# Substitutions in an antibody Fv against Sm protein F

A tyrosine on a β-strand of eukaryotic Sm protein F distinguishes this site, offering an antibody both a ring to pack against and a hydroxyl for hydrogen bonding.

Target sequence: MASAMPVNPKPYLNSLTGKSVLVKLKWGQEYRGYLVSLDSYMNIQLANAEEYFGGHYSGNLGEVLIRCNNILYIKGLEDDDEENESKE

Starting Fv: VH: QVQLVQSGAEVKKPGASVKVSCKAFGYTFTDAMIHWVRQAPGQGLEWVGWIIPNYGTTRYAQKFQGRVTMTRDTSISTAYMELSRLRSDDTAVYYCARNPLHIGRSYLDYWGQGTMVTVSS VL: DIQMTQSPSSVSASVGDRVTIACQASQSIRKSLNWYQQRPGKAPQLLIYKASNLQSGVPSRFSGSGSGTDFTLTINSLQPEDFATYYCQQGYNSTYTFGGGTKLEIK

Modelled complex:
Amino acid sequence: MASAMPVNPKPYLNSLTGKSVLVKLKWGQEYRGYLVSLDSYMNIQLANAEEYFGGHYSGNLGEVLIRCNNILYIKGLEDDDEENESKE
Amino acid sequence: QVQLVQSGAEVKKPGASVKVSCKAFGYTFTDAMIHWVRQAPGQGLEWVGWIIPNYGTTRYAQKFQGRVTMTRDTSISTAYMELSRLRSDDTAVYYCARNPLHIGRSYLDYWGQGTMVTVSS
Amino acid sequence: DIQMTQSPSSVSASVGDRVTIACQASQSIRKSLNWYQQRPGKAPQLLIYKASNLQSGVPSRFSGSGSGTDFTLTINSLQPEDFATYYCQQGYNSTYTFGGGTKLEIK
């Protein structure tokens, strides 16, 4: 039987502040940018943000504020599988 | 050409504070991060912290938490690092360095010339 | 905290030699490792980012490899200007850490 420890997402999100992230919204948009601000309600500010929809680049939005209730998931781009992207 | 120009050398007594400045040229100051890294004589590089000038967001190495404050003045494209309650082992060259916020990459591409801070009684 | 361990702490080599410097992270940092060169009396300069990518203007005799916890910097055909101290640095999380450095000395 494996022991499960509770995961507190706020320390993980704080560890991503100042780093590149991927943010997937519930409505299909995907943003890649730097996580530059995280408030106590887990709303996030991205810098140099690029928008993708359906895997296709939609544009650079610059600064983007994303409300936490719109977020499906967030992860660091350092955790991304670059090998799959480079094969294209 | 990107350039970071730091304030001049400082000599301080133990218990004092020092504030080092780093003025940015050749790029939009608010488009990048500024890191501070120090190097004691004959020793390696030690990360102190970073600031994101556009937002004022900071992060400090645990060792310096409570003694270091990083600020900026975006109107003159200048970052600052203030270290308080100085000790003799804070004697070091203090560098500022730029992270250009390129997506998927986290590196320090341009460095200031360094500021020598000497703490002696 | 992610600790970075460099080895060796110093190495003596001759012009023309091949030199390899190792860097080990205390946990996986995937490919988020950078290498810097610092010549005596100068600020550090970026050599390699994301483990293996040469910064613009860096000679092709420099190369980097590795992923996860184990990384190497290789200098092929050592030149007189390469005698310097080399630092690895993790850029994986929001707290950056440097290795202890490797001083490359002329034999």
């Amino acid at each position: 039987m494996a022991s499960a420890m509770p995961v507190n997402p706020k320390p993980y999100l704080n560890s991503l502040t100042g780093k590149s992230v991927l943010v997937k919204l519930k409505w299909g948009q995907e943003y890649r940018g730097y996580l530059v601000s995280l408030d106590s309600y887990m709303n996030i500010q991205l810098a140099n943000a690029e928008e993708y929809f359906g895997g296709h680049y939609s544009g650079n939005l610059g600064e983007v504020l994303i409300r936490c209730n719109n977020i499906l998931y967030i992860k660091g781009l350092e955790d991304d599988d670059e090998e799959n992207e480079s094969k294209e | 050409q990107v350039q970071l120009v730091q304030s001049g050398a400082e000599v301080k007594k133990p218990g004092a504070s020092v504030k080092v400045s780093c003025k940015a040229f050749g790029y939009t100051f608010t488009d990048a991060m500024i890191h501070w890294v120090r190097q004691a004589p004959g020793q390696g590089l030690e990360w102190v912290g970073w600031i994101i000038p556009n937002y004022g967001t900071t992060r400090y190495a645990q060792k310096f938490q409570g003694r270091v404050t990083m600020t900026r003045d975006t109107s003159i494209s200048t970052a600052y690092m203030e270290l308080s309650r100085l000790r003799s082992d804070d004697t070091a060259v203090y560098y500022c360095a730029r992270n250009p916020l390129h997506i998927g990459r986290s590196y320090l591409d341009y460095w200031g010339q360094g500021t020598m801070v000497t703490v002696s009684s | 905290d992610i600790q970075m361990t460099q080895s060796p702490s110093s190495v003596s080599a001759s012009v023309g030699d091949r030199v390899t410097i190792a860097c080990q992270a205390s946990q996986s940092i995937r490919k988020s490792l950078n290498w810097y060169q610092q010549r005596p009396g100068k600020a550090p300069q970026l050599l390699i980012y994301k483990a293996s990518n040469l910064q613009s203007g860096v000679p092709s005799r420099f190369s980097g490899s590795g992923s996860g916890t184990d990384f190497t910097l290789t200098i092929n055909s050592l030149q007189p200007e390469d005698f310097a101290t080399y630092y690895c640095q993790q850029g994986y999380n929001s707290t950056y850490t440097f290795g202890g450095g490797t001083k490359l000395e002329i034999k």

That tyrosine, target Y34, meets heavy CDR-H3. CDR-H2 lies against target T17, G18, V36 and E63, while the light chain reaches target S15, K19, E78 and D79. Antibody residues are labelled heavy or light and numbered sequentially along each chain. All structures and effects on binding are computed predictions, presumably reasonable but not measured. Each candidate is compared with its parent, the best design so far.

## Heavy R59H and light S94H

Heavy R59 and light S94 hydrogen-bond to the backbone of target N14 and S15, respectively. Replacing both with histidine is predicted to be neutral, and the parent stays. Heavy H59 makes no steady contact, whereas light H94 bonds to target N14 and T17, and light Y96 engages target G18 and K19. Loss and gain may cancel.

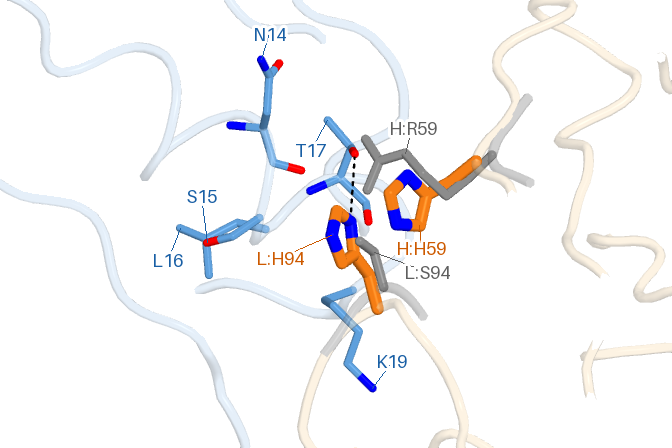
Light S94H and heavy R59H near target N14, S15, T17 and K19, with old side chains gray, new ones orange and target residues blue. In every panel, a dashed line is a polar contact in that particular model; only those that persist from model to model count as bonds in the text.

## Heavy Y55S

Heavy Y55 rests against target V36, Q45 and E63 and hydrogen-bonds to the last. The serine candidate scores far below the parent. It has no reliable pose, probably because serine keeps a hydroxyl but lacks the ring's reach and packing surface.

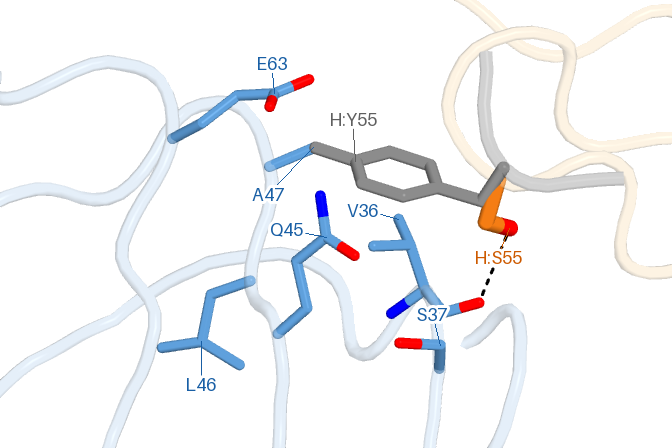
Heavy Y55S with target V36, Q45 and E63.

## Heavy I103L and G104S

In CDR-H3, heavy I103 lies against target R32, G33 and E50, and the heavy G104 backbone bonds to target S20. Together, the substitutions are predicted to be strongly deleterious. The binding mode becomes uncertain. Altered branching or crowding at the glycine position could be responsible.

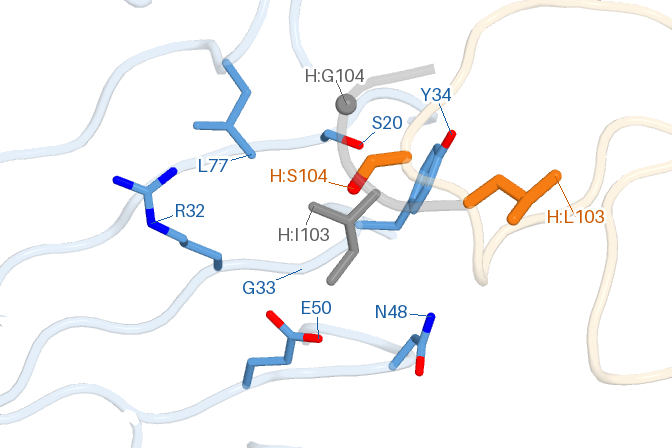
Heavy I103L and G104S laid onto the parent's pose, beside target S20, R32, G33 and E50.

## Light Y96M

Light Y96, in CDR-L3, only grazes target G18 and K19. Methionine here scores below the parent and forms no lasting contact. The contacts explain little, though the ring may support neighbouring loops.

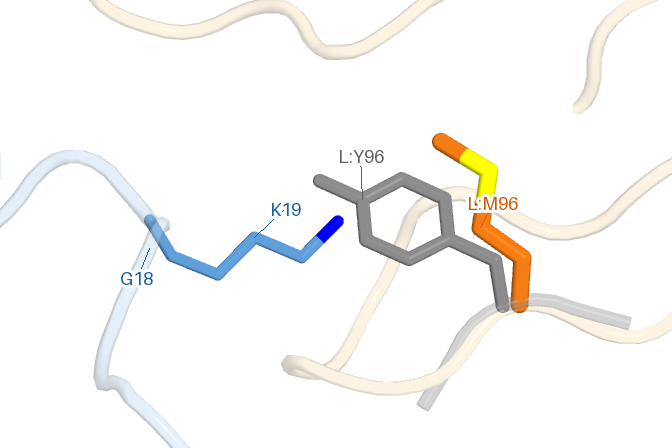
Light Y96M beside target G18 and K19.

## Heavy I103S

Serine replaces the heavy-chain isoleucine that covers target R32, G33 and E50. The predicted effect is severely deleterious. No dependable pose emerges, suggesting that a small polar group cannot stand in for this hydrophobic packing.

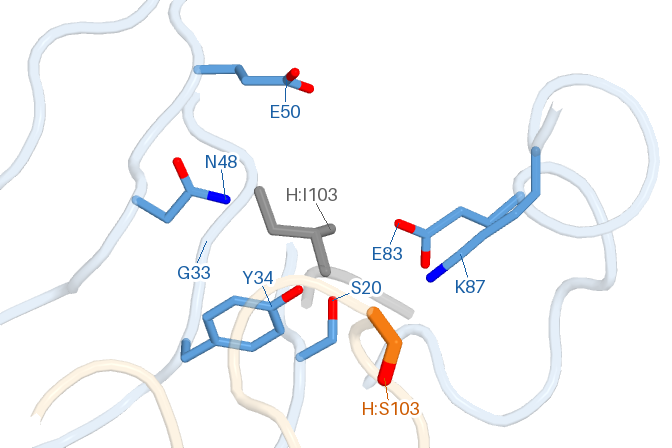
Heavy I103S with target S20, G33, Y34 and E50.

## Heavy G104F

Heavy G104 approaches target S20 closely enough for a backbone hydrogen bond. With phenylalanine, the candidate scores far below the parent and cannot be placed confidently. The loop probably needs glycine's small size or unusual backbone freedom.

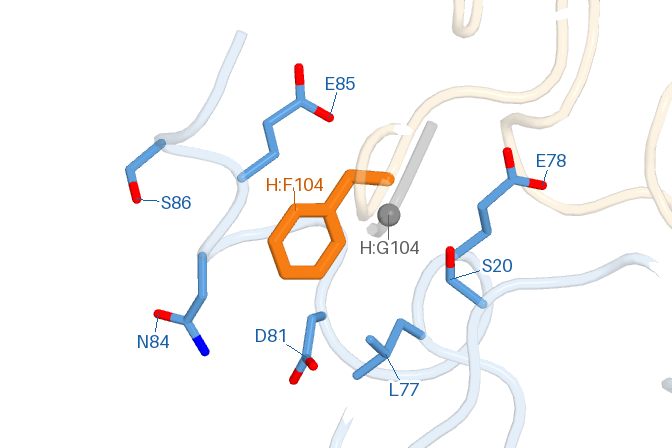
Heavy G104F near target S20, L77 and E78.

## Heavy H102F

Heavy H102 bonds to target Y34 through its backbone. Phenylalanine scores level with the parent and is not adopted. The bond survives, which may explain the tolerance. Elsewhere, light R30 gains contact with target D81, and light S94 loses its bond to target S15.

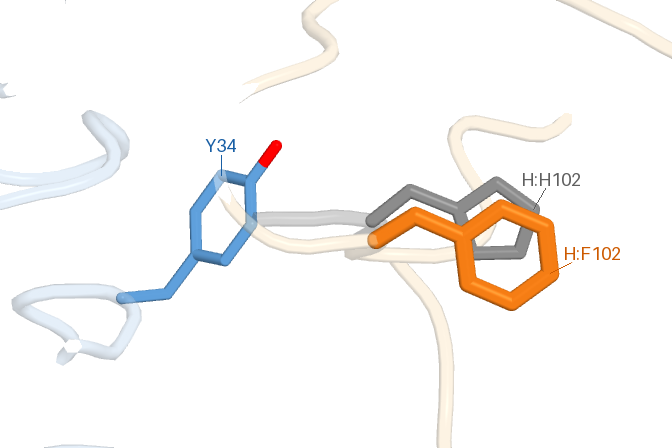
Heavy H102F beside target Y34.

## Heavy I103N

Asparagine puts an amide of similar size where heavy I103 meets target R32, G33 and E50. This substitution is predicted to be strongly deleterious. The pose is unresolved, so size alone appears insufficient without isoleucine's shape and nonpolar surface.

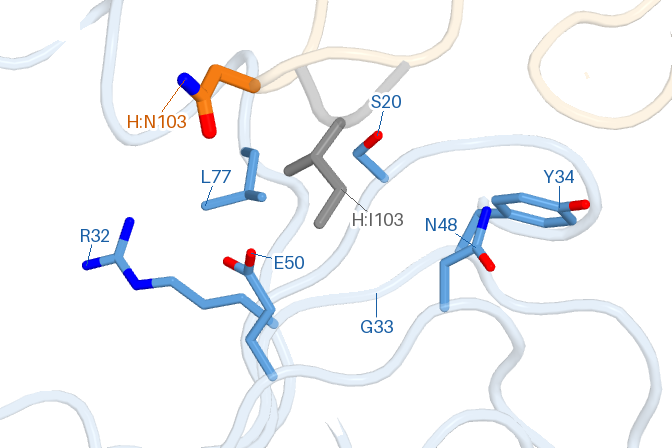
Heavy I103N with target R32, G33 and E50.

## Heavy L101V

Heavy L101 leans on target Y34, and its backbone bonds to target N48. Valine scores below the parent. It still touches target Y34 but bonds to target S20 instead, while heavy H102 and G104 lose their backbone bonds. The shorter, β-branched side chain seems to unsettle CDR-H3.

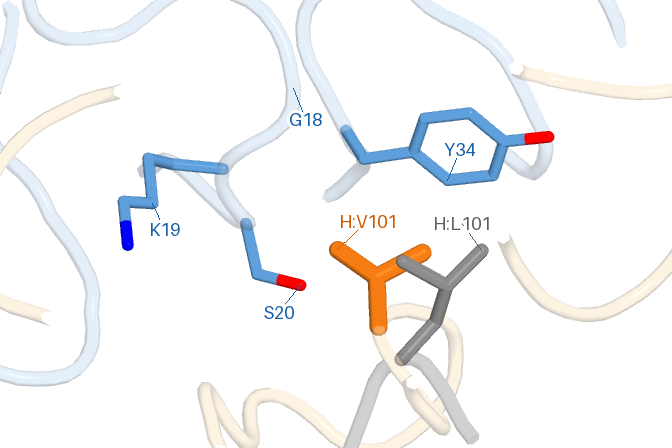
Heavy L101V near target S20 and Y34, with the parent laid onto the new pose.

## Heavy Y107W

Heavy Y107, in CDR-H3, has no steady contact with the target. Tryptophan is predicted to be beneficial, and this candidate becomes the parent. The new ring also stays off the target, but heavy M33 and N99 now engage target Y34, and heavy L101 reaches target V36. Heavy H102 loses its bond to target Y34, as do heavy S106 and light G91 to target K19. The larger ring may act indirectly by reseating the loop.

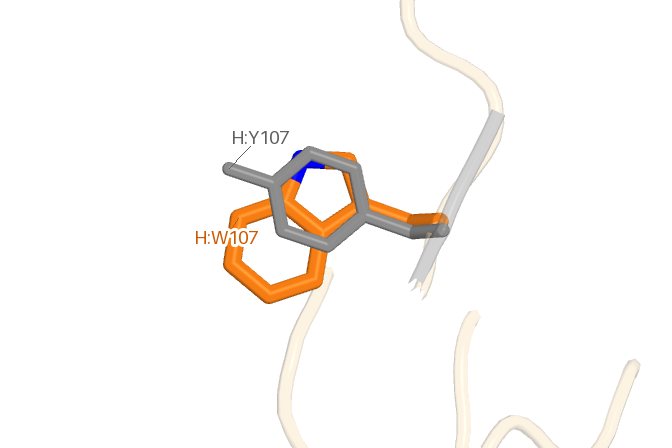
Heavy Y107W, with no target residue close enough to be drawn.

## Heavy R59Y and light N93D

Heavy R59 bonds to the backbone of target N14, while light N93 now only brushes target K19. The double substitution scores below the parent. The light D93 backbone bonds to target K19, but heavy Y59 scarcely reaches the target. The recently gained contacts of heavy M33, N99 and L101 also disappear, which may account for the decline, although neither substitution is isolated.

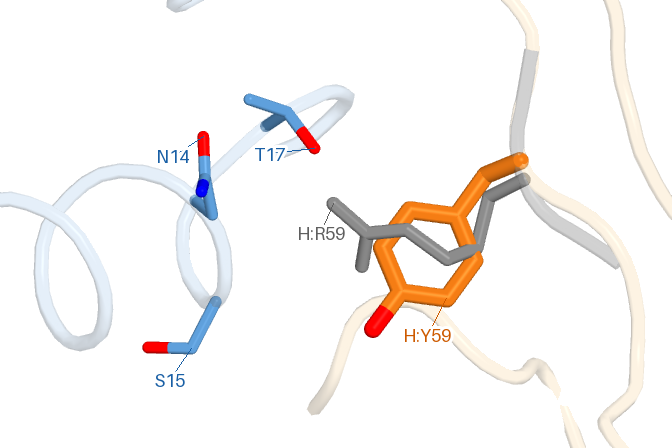
Heavy R59Y with target N14, S15 and T17.

## Light R30Y

In the parent, light R30 of CDR-L1 forms salt bridges with target D79 and D81 and bonds to the target E78 backbone. Tyrosine is predicted to be highly deleterious. It lies against target E78 and D79 without those polar interactions, suggesting that this acidic stretch favors a positive charge.

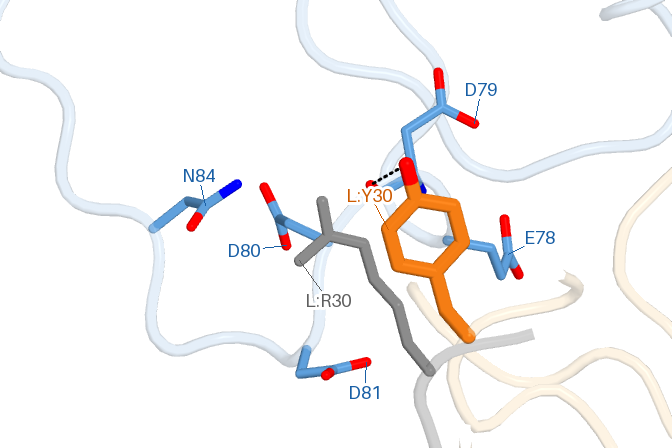
Light R30Y beside target E78, D79 and D81.

## Heavy W50T and light S32H

Heavy W50 covers target T17 and G18, and light S32 has slight contact with target E78. The candidate carrying both substitutions scores below the parent. Its pose shifts: heavy T50 leaves the target, light H32 skims target D80 and E82, and heavy R59 and N99 lose their hydrogen bonds. Removal of the broad indole is a plausible cause, but the histidine may contribute.

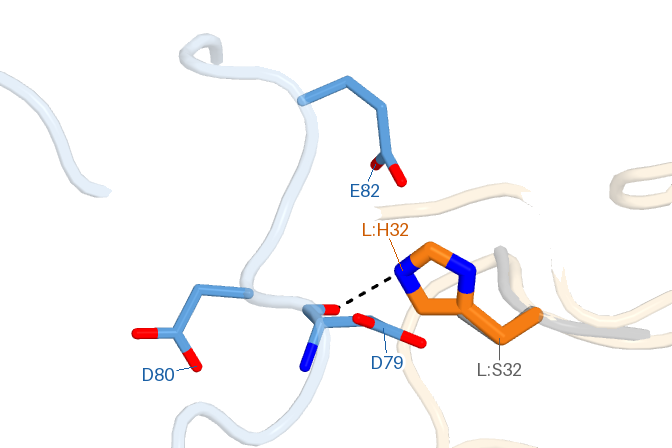
Light S32H near target D79, D80 and E82, with the parent laid onto the new pose.

## Heavy R105F

Heavy R105 uses its backbone to bond to target Y34. Phenylalanine scores above the parent and is carried forward. The bond persists, and light R30 gains a salt bridge with target E82. Local contacts do not explain the gain; the ring might stabilize CDR-H3.

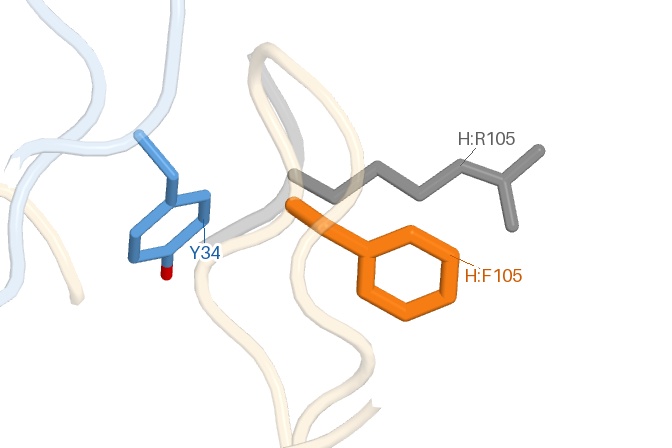
Heavy R105F beside target Y34.

## Heavy N54G and light N93S

Heavy N54, in CDR-H2, hydrogen-bonds to target E63, and light N93 sits at the edge of target K19. The pair is predicted to be beneficial, and both substitutions enter the parent. Heavy G54 has no stable contact, and light S93 remains peripheral. Light S94 trades contacts with target T17 and G18 for S15 and K19. Either a more relaxed CDR-H2 turn or this CDR-L3 adjustment could underlie the gain.

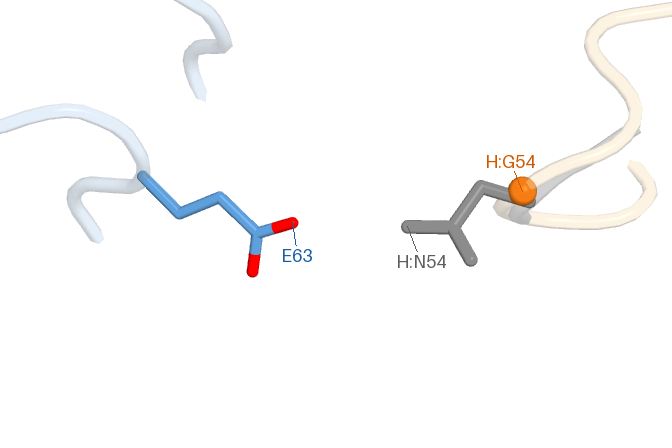
Heavy N54G beside target E63.

## Heavy I103Q and light Y92H

Heavy I103 still covers target R32, G33 and E50. Light Y92 lies along target E78 and D79, bonding to D79 and, through its backbone, to target K19. This candidate scores far below the parent. It lacks a trustworthy pose, like the other polar replacements of heavy I103, though the histidine's share is unknown.

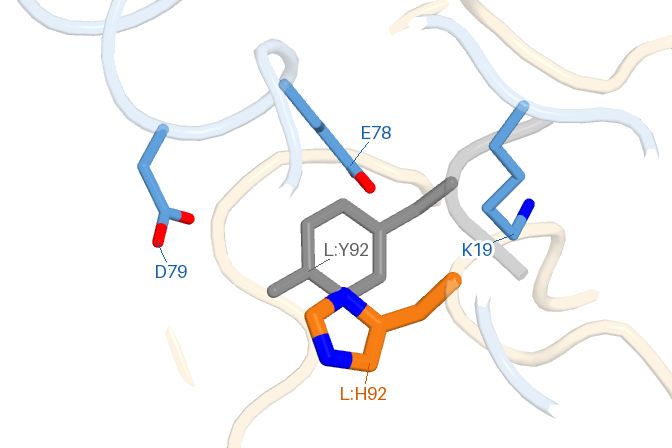
Light Y92H with target K19, E78 and D79.

## Heavy I103V and light Y92S

These substitutions shorten heavy I103, over target R32, G33 and E50, and light Y92, against target E78 and D79. The combination is predicted to be strongly deleterious. Both new side chains make only glancing contact, so lost packing at either position could be the cause.

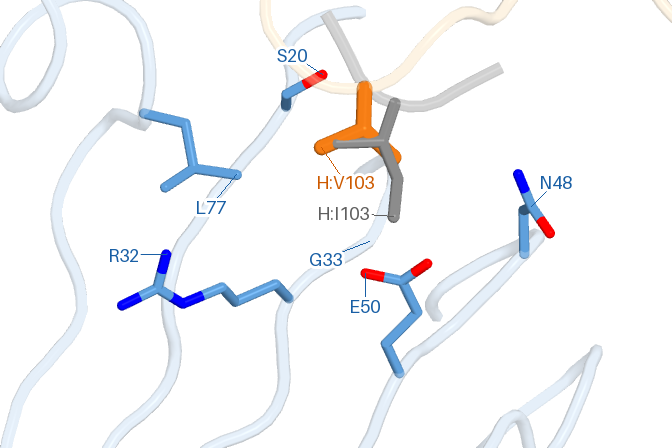
Heavy I103V with target S20, R32, G33 and E50.

## Heavy N54G, R105F and Y107W with light N93S

The best design combines these substitutions. It scores far above the starting Fv, and its interface is predicted with confidence.

Final Fv: VH: QVQLVQSGAEVKKPGASVKVSCKAFGYTFTDAMIHWVRQAPGQGLEWVGWIIPGYGTTRYAQKFQGRVTMTRDTSISTAYMELSRLRSDDTAVYYCARNPLHIGFSWLDYWGQGTMVTVSS VL: DIQMTQSPSSVSASVGDRVTIACQASQSIRKSLNWYQQRPGKAPQLLIYKASNLQSGVPSRFSGSGSGTDFTLTINSLQPEDFATYYCQQGYSSTYTFGGGTKLEIK

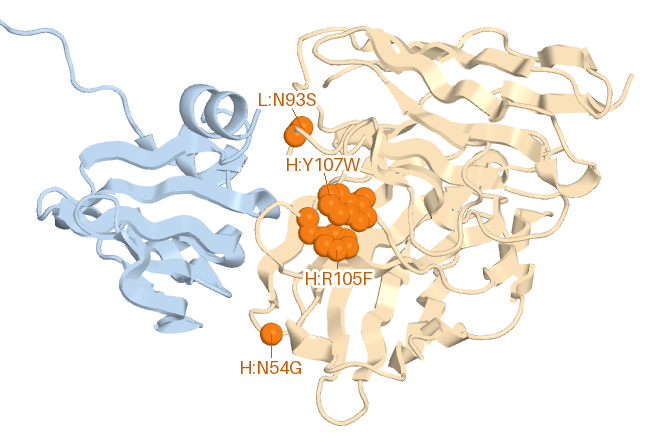
The final complex, with the target pale blue, the antibody pale orange and side chains that differ from the start as orange spheres.

The predictions favor a closely fitted CDR-H3 around target Y34: leucine at heavy 101, isoleucine at heavy 103 against target R32, G33 and E50, and glycine at heavy 104 beside target S20. On the flanks, they favor tyrosine at heavy 55 for target V36, Q45 and E63, and arginine at light 30 for the acidic stretch around target D79. Heavy W50 and light Y92 also supply aromatic packing, although the evidence for keeping them comes from paired substitutions.

Phenylalanine at heavy 105, tryptophan at heavy 107 and tyrosine at light 96 are preferred despite little side-chain contact with the target, possibly as supports for the loops. The changes to avoid, by these predictions, are replacing heavy I103, adding bulk at heavy G104, shortening heavy L101, removing the contacting aromatic rings and losing the positive charge at light R30.